Scientist: The target is phosphoribosyl-ATP pyrophosphatase from Candidatus Portiera aleyrodidarum.

Its sequence is: MDKVLDKLFLILQNRKHSDHKKSYVSSLYKKGIKQILKKINEETNELIIAIKNFKENKYKDKFLRYEIIKETADLWFHTLICISFLDILHTEIVEELSKRLNISGFEEKNNRISF

The starting minibinder is: FGTLKDQLKFIRDEAKKIKKEDPKAAKQMLKFTKKIEKLKKETADDPPEEVEKKVKKMAKEVQKNKDLSKLQKIYLPASLKRLWKEHIFYILLQ

Modelled complex:
């Protein structure tokens, strides 16, 4: 929901100026882009593992299903930290996705690069 | 479903289901749920890096346990990670 994403991103931006010893997010900003990218890679791998575990359980275990939701949220969280660090707004990401969804049949087809 | 409380309840319920079949595994599952609850209380005011260190240490204890199945060795470390994630967000929202 837009309100959740907006609220979360504002909090993440505010942690750029917070004491790094008090907040995980502030600590990541101080450590810099290399550590942020390392966390994104780690959360990606954990999501892949969560999906493989759920598949190996034949898509039936509700605990393992929810792990996918949690690992996806963790990945999104760290991507938001990363774009915040780079001074990219979360609304720029939403607008990119919105363009893809809001393509009018006539005009957007004419503007697509690859058909 | 997804809070630490919900996950620990799920694990306790699973221990009850297997108690007759595998009492050693059931005992270990219950033991670790109690350890996780205690860890949450003990780390409530700790910095995130300290909580992460203690969570990883206990996750290693779970992995070394001979009585737990492969699936139970997924459940318990996932719950430990949830403890740490809830702590991160608690601090973030302060």
């Amino acid at each position: 929901m837009d309100k959740v994403l907006d609220k979360l991103f504002l909090i993440l931006q505010n942690r750029k100026h917070s004491d790094h010893k008090k907040s995980y997010v502030s600590s990541l900003y101080k450590k810099g882009i290399k550590q942020i990218l390392k966390k994104i890679n780690e959360e990606t791998n954990e999501l892949i593992i969560a999906i493989k575990n759920f598949k190996e359980n034949k898509y039936k275990d509700k605990f393992l299903r929810y792990e996918i939701i949690k690992e996806t949220a963790d990945l999104w969280f760290h991507t938001l930290i990363c774009i915040s660090f780079l001074d990219i707004l979360h609304t720029e990401i939403v607008e990119e996705l919105s363009k893809r969804l809001n393509i009018s049949g006539f005009e957007e087809k004419n503007n697509r690069i690859s058909f | 479903f997804g809070t630490l409380k919900d996950q620990l309840k799920f694990i306790r319920d699973e221990a009850k289901k297997i108690k007759k079949e595998d009492p050693k595994a059931a005992k270990q599952m219950l033991k670790f749920t109690k350890k996780i609850e205690k860890l949450k209380k003990e780390t409530a005011d700790d910095p995130p890096e300290e909580v992460e260190k203690k969570v990883k240490k206990m996750a290693k204890e779970v992995q070394k346990n001979k009585d737990l199945s492969k699936l139970q060795k997924i459940y318990l470390p996932a719950s430990l990670k949830r403890l740490w994630k809830e702590h991160i967000f608690y601090i973030l929202l302060q």

Colleague: Every structure and every effect on binding here is computed, not measured.

Scientist: The first step changes the binder's Y to E at position 75 and K to H at position 85. Is that harmful or helpful to the complex?

Colleague: Very harmful, the prediction says, so the start remains the running best. There, binder Y75 hydrogen-bonds to target D61 and rests against F63, while binder K85 forms salt bridges with target E43 and D74. The variant cannot be placed reliably, so its contacts are unknown. Plausibly, glutamate is repelled by D61 and the mostly uncharged histidine cannot replace the bridges.

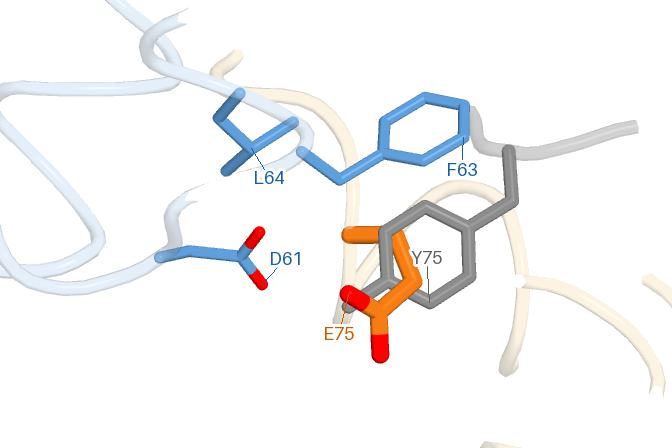
Binder Y to E at position 75, overlaid on the earlier pose, with the old side chain gray, the new one orange, and target D61, F63 and L64 blue. Only one of the repeated predictions is pictured each time, with dashes for its possible hydrogen bonds; the text counts only contacts that most of the models share.

Scientist: Is binding impaired by K to A at position 81 with R to Y at position 82?

Colleague: No, predicted binding is preserved, and the running best stays. Alanine gives up the lysine's salt bridges to target E43, E46 and E71, and binder Q7 loses its hydrogen bond to target E67. Tyrosine lies against target K70, as arginine does. The contacts don't explain why the losses cost so little.

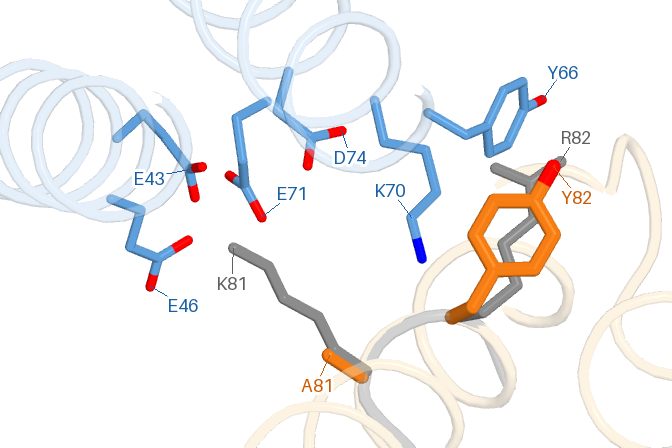
Binder K to A at position 81 and R to Y at position 82, with target E43, E46, K70 and E71.

Scientist: Consider R to Q at position 82 alone. Does it raise, lower, or preserve binding?

Colleague: It raises predicted binding and becomes the running best. Arginine presses a positive side chain against the positive target K70, whereas neutral glutamine hydrogen-bonds to it. That likely outweighs losing binder P48's contact with target Y24 and binder K85's bridge to target E43.

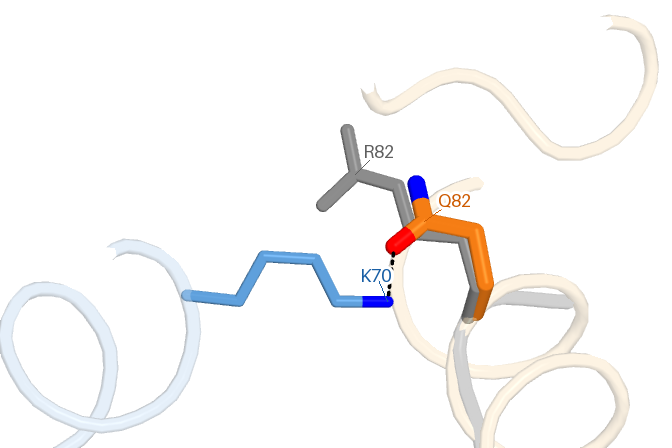
Binder R to Q at position 82, with target K70.

Scientist: Is F to D at position 1, with K to L at position 85, harmful or helpful?

Colleague: Harmful, as modelled, so neither is kept. Phenylalanine lies against target K62, F63 and Y66, while aspartate finds no lasting partner. Leucine still touches target D74 but cannot form lysine's salt bridge. Either loss could matter, despite a new bridge from binder E52 to target K39.

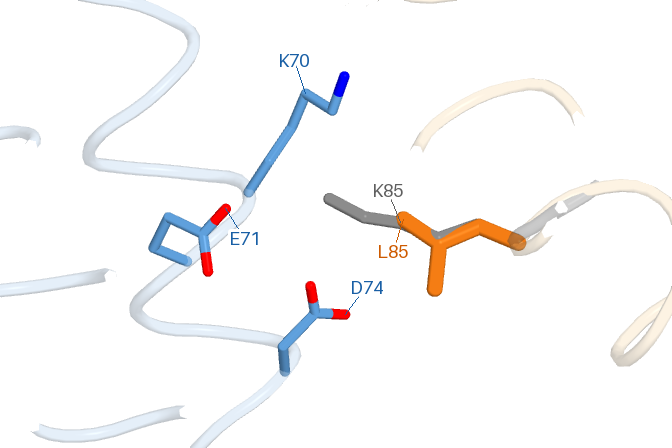
Binder K to L at position 85, with target K70, E71 and D74.

Scientist: Is binding impaired by Y to R at position 75?

Colleague: Yes, predicted binding is severely impaired, and tyrosine stays. Arginine replaces the hydrogen bond to target D61 with a salt bridge and still meets target F63, which binder I11 now touches too. That looks reasonable, but tyrosine's packing against D61 is gone. I infer that a flat ring suits this site better than a complementary charge.

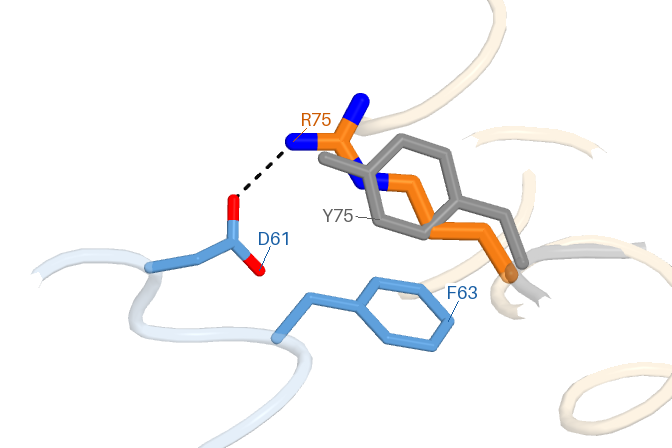
Binder Y to R at position 75, with target D61 and F63.

Scientist: Consider F to M at position 1 with F to L at position 10. Does binding rise, fall, or hold?

Colleague: It is predicted to fall, so the pair is dropped. In this variant, methionine fails to keep phenylalanine's contacts with target K62, F63 and Y66. Leucine still reaches target F63, though without an aromatic ring. This step cannot separate the two effects.

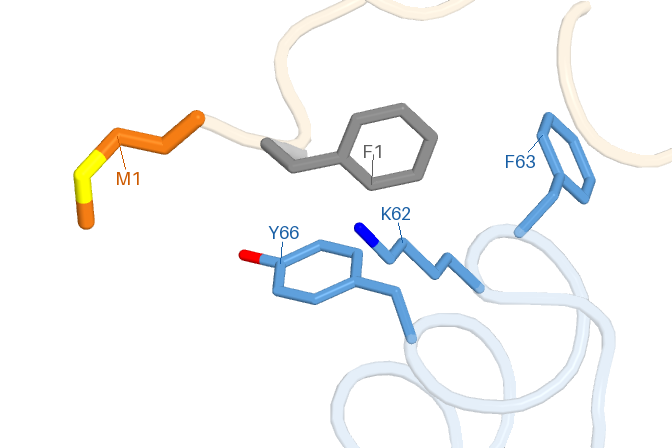
Binder F to M at position 1, with target K62, F63 and Y66.

Scientist: Does Q to V at position 7, with F to I at position 10, harm or help the complex?

Colleague: It greatly harms the modelled complex, and neither carries forward. Both positions still touch target F63, but valine cannot make glutamine's hydrogen bond to target E67. Both new side chains also branch near the backbone, which may suit the binder's first helix poorly.

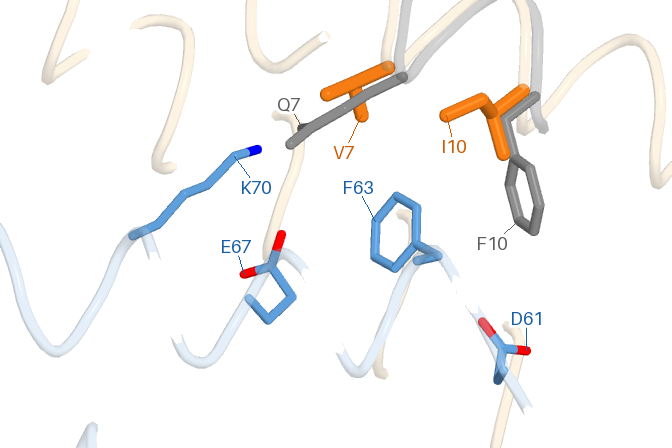
Binder Q to V at position 7 and F to I at position 10, with target F63 and E67.

Scientist: Is binding impaired by F to M at position 1 with F to W at position 89?

Colleague: Not at all; predicted binding is enhanced, and both join the running best. The larger tryptophan keeps target F77 and also reaches L8. This time methionine retains target K62, F63 and Y66. Binder G2 gains a backbone hydrogen bond to target K70, and binder I91 meets target S23. The added hydrophobic contact may help, but neither substitution is tested alone.

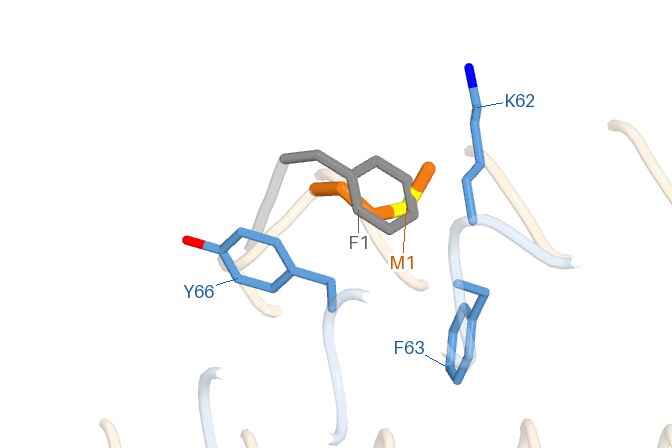
Binder F to M at position 1, with target K62, F63 and Y66.

Scientist: Consider L to F at position 71 with Q to N at position 94. Do they raise, lower, or preserve binding?

Colleague: They lower computed binding and are set aside. Leucine only grazes target N57, D61 and L64, while phenylalanine settles against N57 and L64. Either amide at position 94 just brushes target R15. The contacts offer no clear reason for the decline.

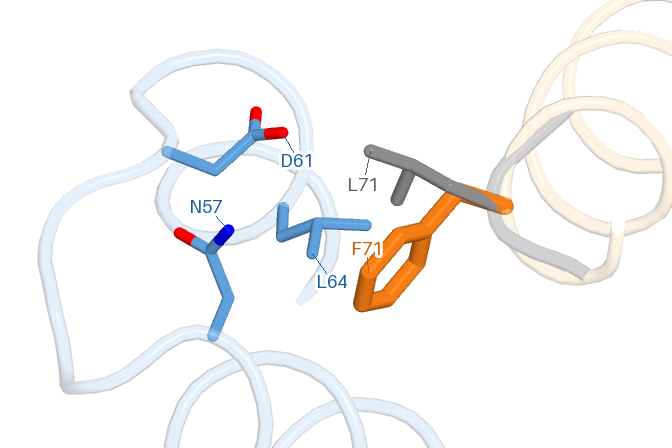
Binder L to F at position 71, with target N57, D61 and L64.

Scientist: Is F to D at position 10, with L to Q at position 92, harmful or helpful?

Colleague: Very harmful in the prediction, so the running best stands. Binder F10 normally covers target F63, and binder L92 nestles among target I11, R15, V25 and F77. No trustworthy arrangement emerges for the variant. Polar side chains probably suit these largely oily patches badly, since burying them means stripping away water.

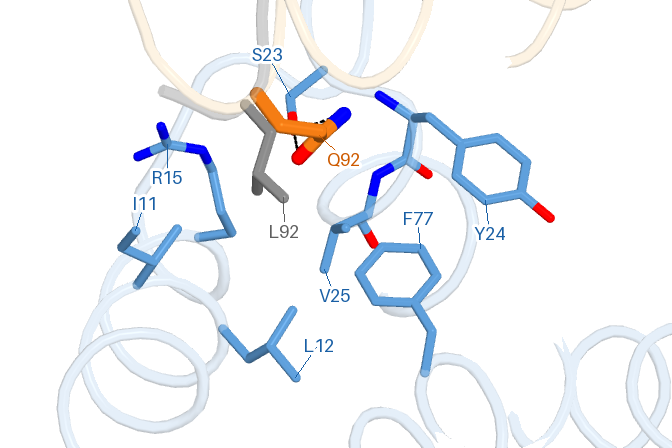
Binder L to Q at position 92, with target I11, R15, V25 and F77.

Scientist: Is binding impaired by L to S at position 71?

Colleague: Yes, it is predicted to be impaired, so leucine stays. Serine loses even the light touches on target N57, D61 and L64. Since the phenylalanine variant also falls behind, leucine may offer a suitable size, or support the binder's own helix.

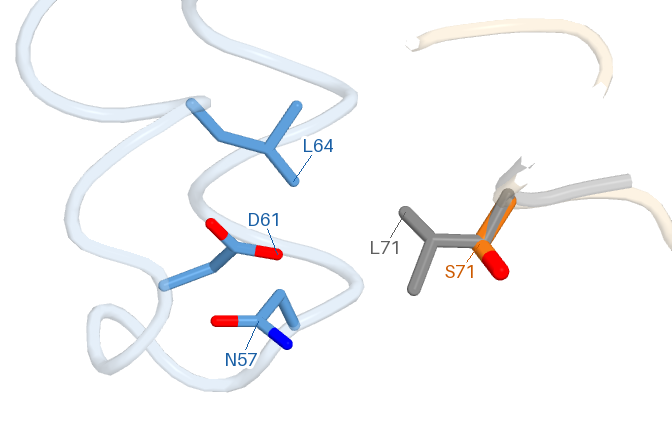
Binder L to S at position 71, with target N57, D61 and L64.

Scientist: Consider K to R at position 85 with I to W at position 91. What happens to binding?

Colleague: Predicted binding rises sharply, making this the running best. Arginine keeps lysine's bridges to target E71 and D74 and leans on target K70, despite their like charges. Tryptophan trades isoleucine's contact with target S23 for H20 and K22. Binder D45 and E52 gain bridges to target K22 and K39 respectively, and binder M1 gains a backbone hydrogen bond to target K70. The broader interface may explain the gain, which belongs to the pair.

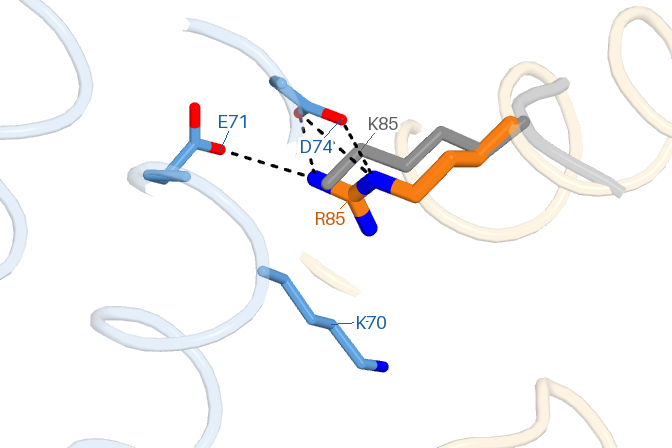
Binder K to R at position 85, with target K70, E71 and D74.

Scientist: Is G to Y at position 2 harmful or helpful?

Colleague: Neither; it is modelled as roughly neutral and isn't kept. Tyrosine retains the backbone hydrogen bond to target K70 and adds contact with Y66. However, binder M1 lets go of target K62 and Y66, and binder F10 also loses K62. The gain and losses seem to cancel.

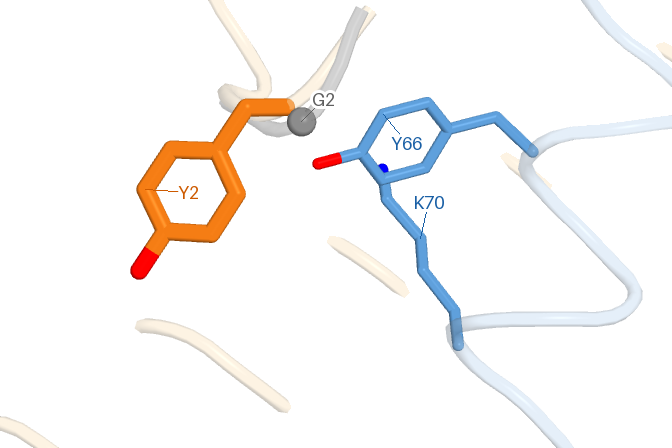
Binder G to Y at position 2, with target Y66 and K70.

Scientist: Is binding impaired by I to Y at position 74 with L to W at position 92?

Colleague: Yes, heavily, according to the prediction, and both are dropped. Tyrosine extends from target N53 to I49, L64 and E67. Tryptophan adds target L8 and L12 but loses V25. Meanwhile, binder W91 leaves target H20 and K22, and binder D45 loses its bridge to K22. The extra bulk may shift the binder away from that target loop.

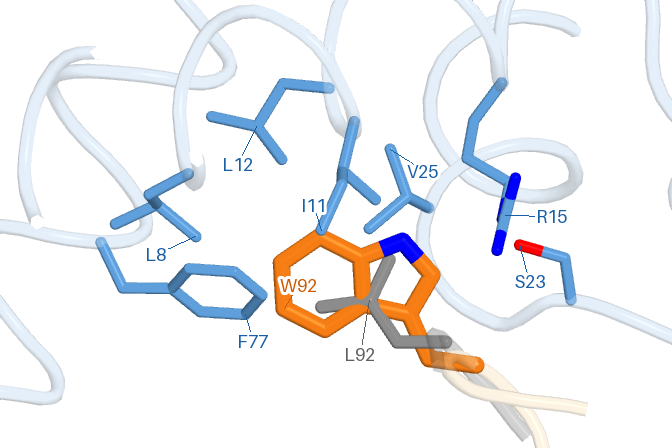
Binder L to W at position 92, with target L8, I11, L12, R15, V25 and F77.

Scientist: Consider D to A at position 45 with R to N at position 85. Does binding rise, fall, or hold?

Colleague: It is expected to fall, leaving the running best unchanged. Alanine cannot keep aspartate's bridge to target K22. The short, neutral asparagine swaps arginine's bridges to target E71 and D74 for a hydrogen bond to D74. Binder M1 and G2 also lose their backbone bonds to target K70. Lost charge pairing is a likely cause.

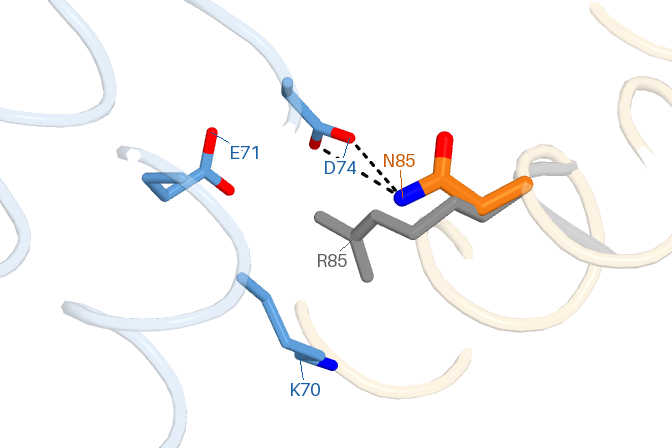
Binder R to N at position 85, with target K70, E71 and D74.

Scientist: Is Y to F at position 75, with I to M at position 88, harmful or helpful?

Colleague: Harmful to the predicted complex, so neither stays. Phenylalanine keeps target F63 and L64 but lacks the hydroxyl that bonds to D61. Methionine keeps target Y24 and adds F77, while binder M1 and F10 lose target K62. A need for both ring and hydroxyl would fit every variant at position 75, though methionine may share the blame here.

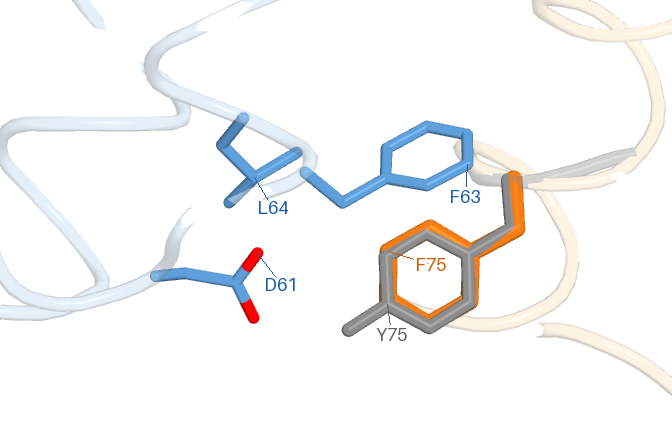
Binder Y to F at position 75, with target D61, F63 and L64.

Scientist: Is binding impaired by P to W at position 47?

Colleague: No, computed binding is about the same, and proline stays. Proline skims target K21, whereas tryptophan rests on K21 and K22, and binder D45 gains a backbone hydrogen bond to K22. But binder W91 loses target H20 and binder F10 loses target K62, perhaps offsetting those gains.

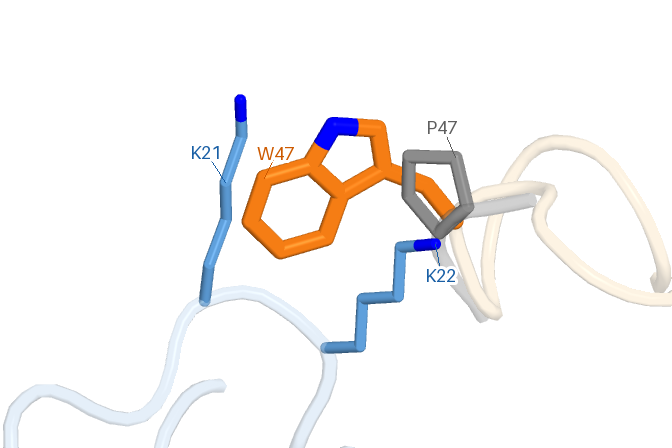
Binder P to W at position 47, with target K21 and K22.

Scientist: Which design ranks highest overall?

Colleague: The one from step twelve, predicted to bind far better than the start. It carries F to M at position 1, R to Q at position 82, K to R at position 85, F to W at position 89 and I to W at position 91.

Its sequence is: MGTLKDQLKFIRDEAKKIKKEDPKAAKQMLKFTKKIEKLKKETADDPPEEVEKKVKKMAKEVQKNKDLSKLQKIYLPASLKQLWREHIWYWLLQ

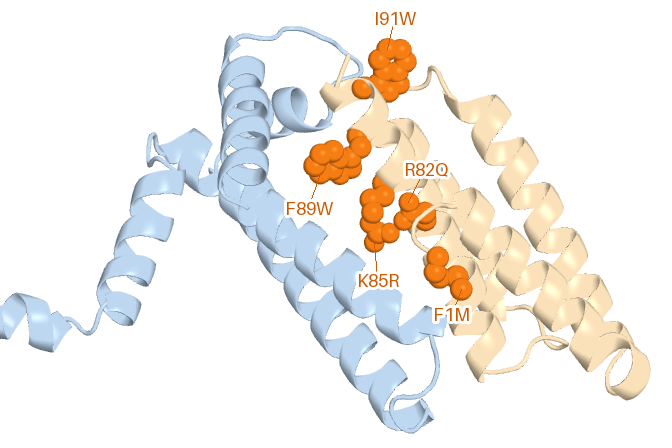
The whole final complex, with the target pale blue, the binder pale orange, and side chains that differ from the start as orange spheres.

Scientist: So what does this target want from a binder?

Colleague: The predictions favor an interface carried mainly by the binder's fourth helix. Single substitutions support tyrosine at position 75 against target D61 and F63, neutral glutamine at 82 beside target K70, and leucine at 71.

Paired substitutions point, less certainly, to a long positive side chain at binder position 85 for target E71 and D74. They also favor large aromatics at 89, for target L8 and F77, and at 91, for target H20 and K22, with leucine at 92. Outside that helix, they favor keeping binder Q7 and F10 around target F63, and binder D45 opposite target K22.

Avoid charge at binder position 75, neutral residues at 85, and polar ones at 10 or 92. Be wary of extra bulk at 74 and 92 together, because touching more of the target in one place can cost contacts in another.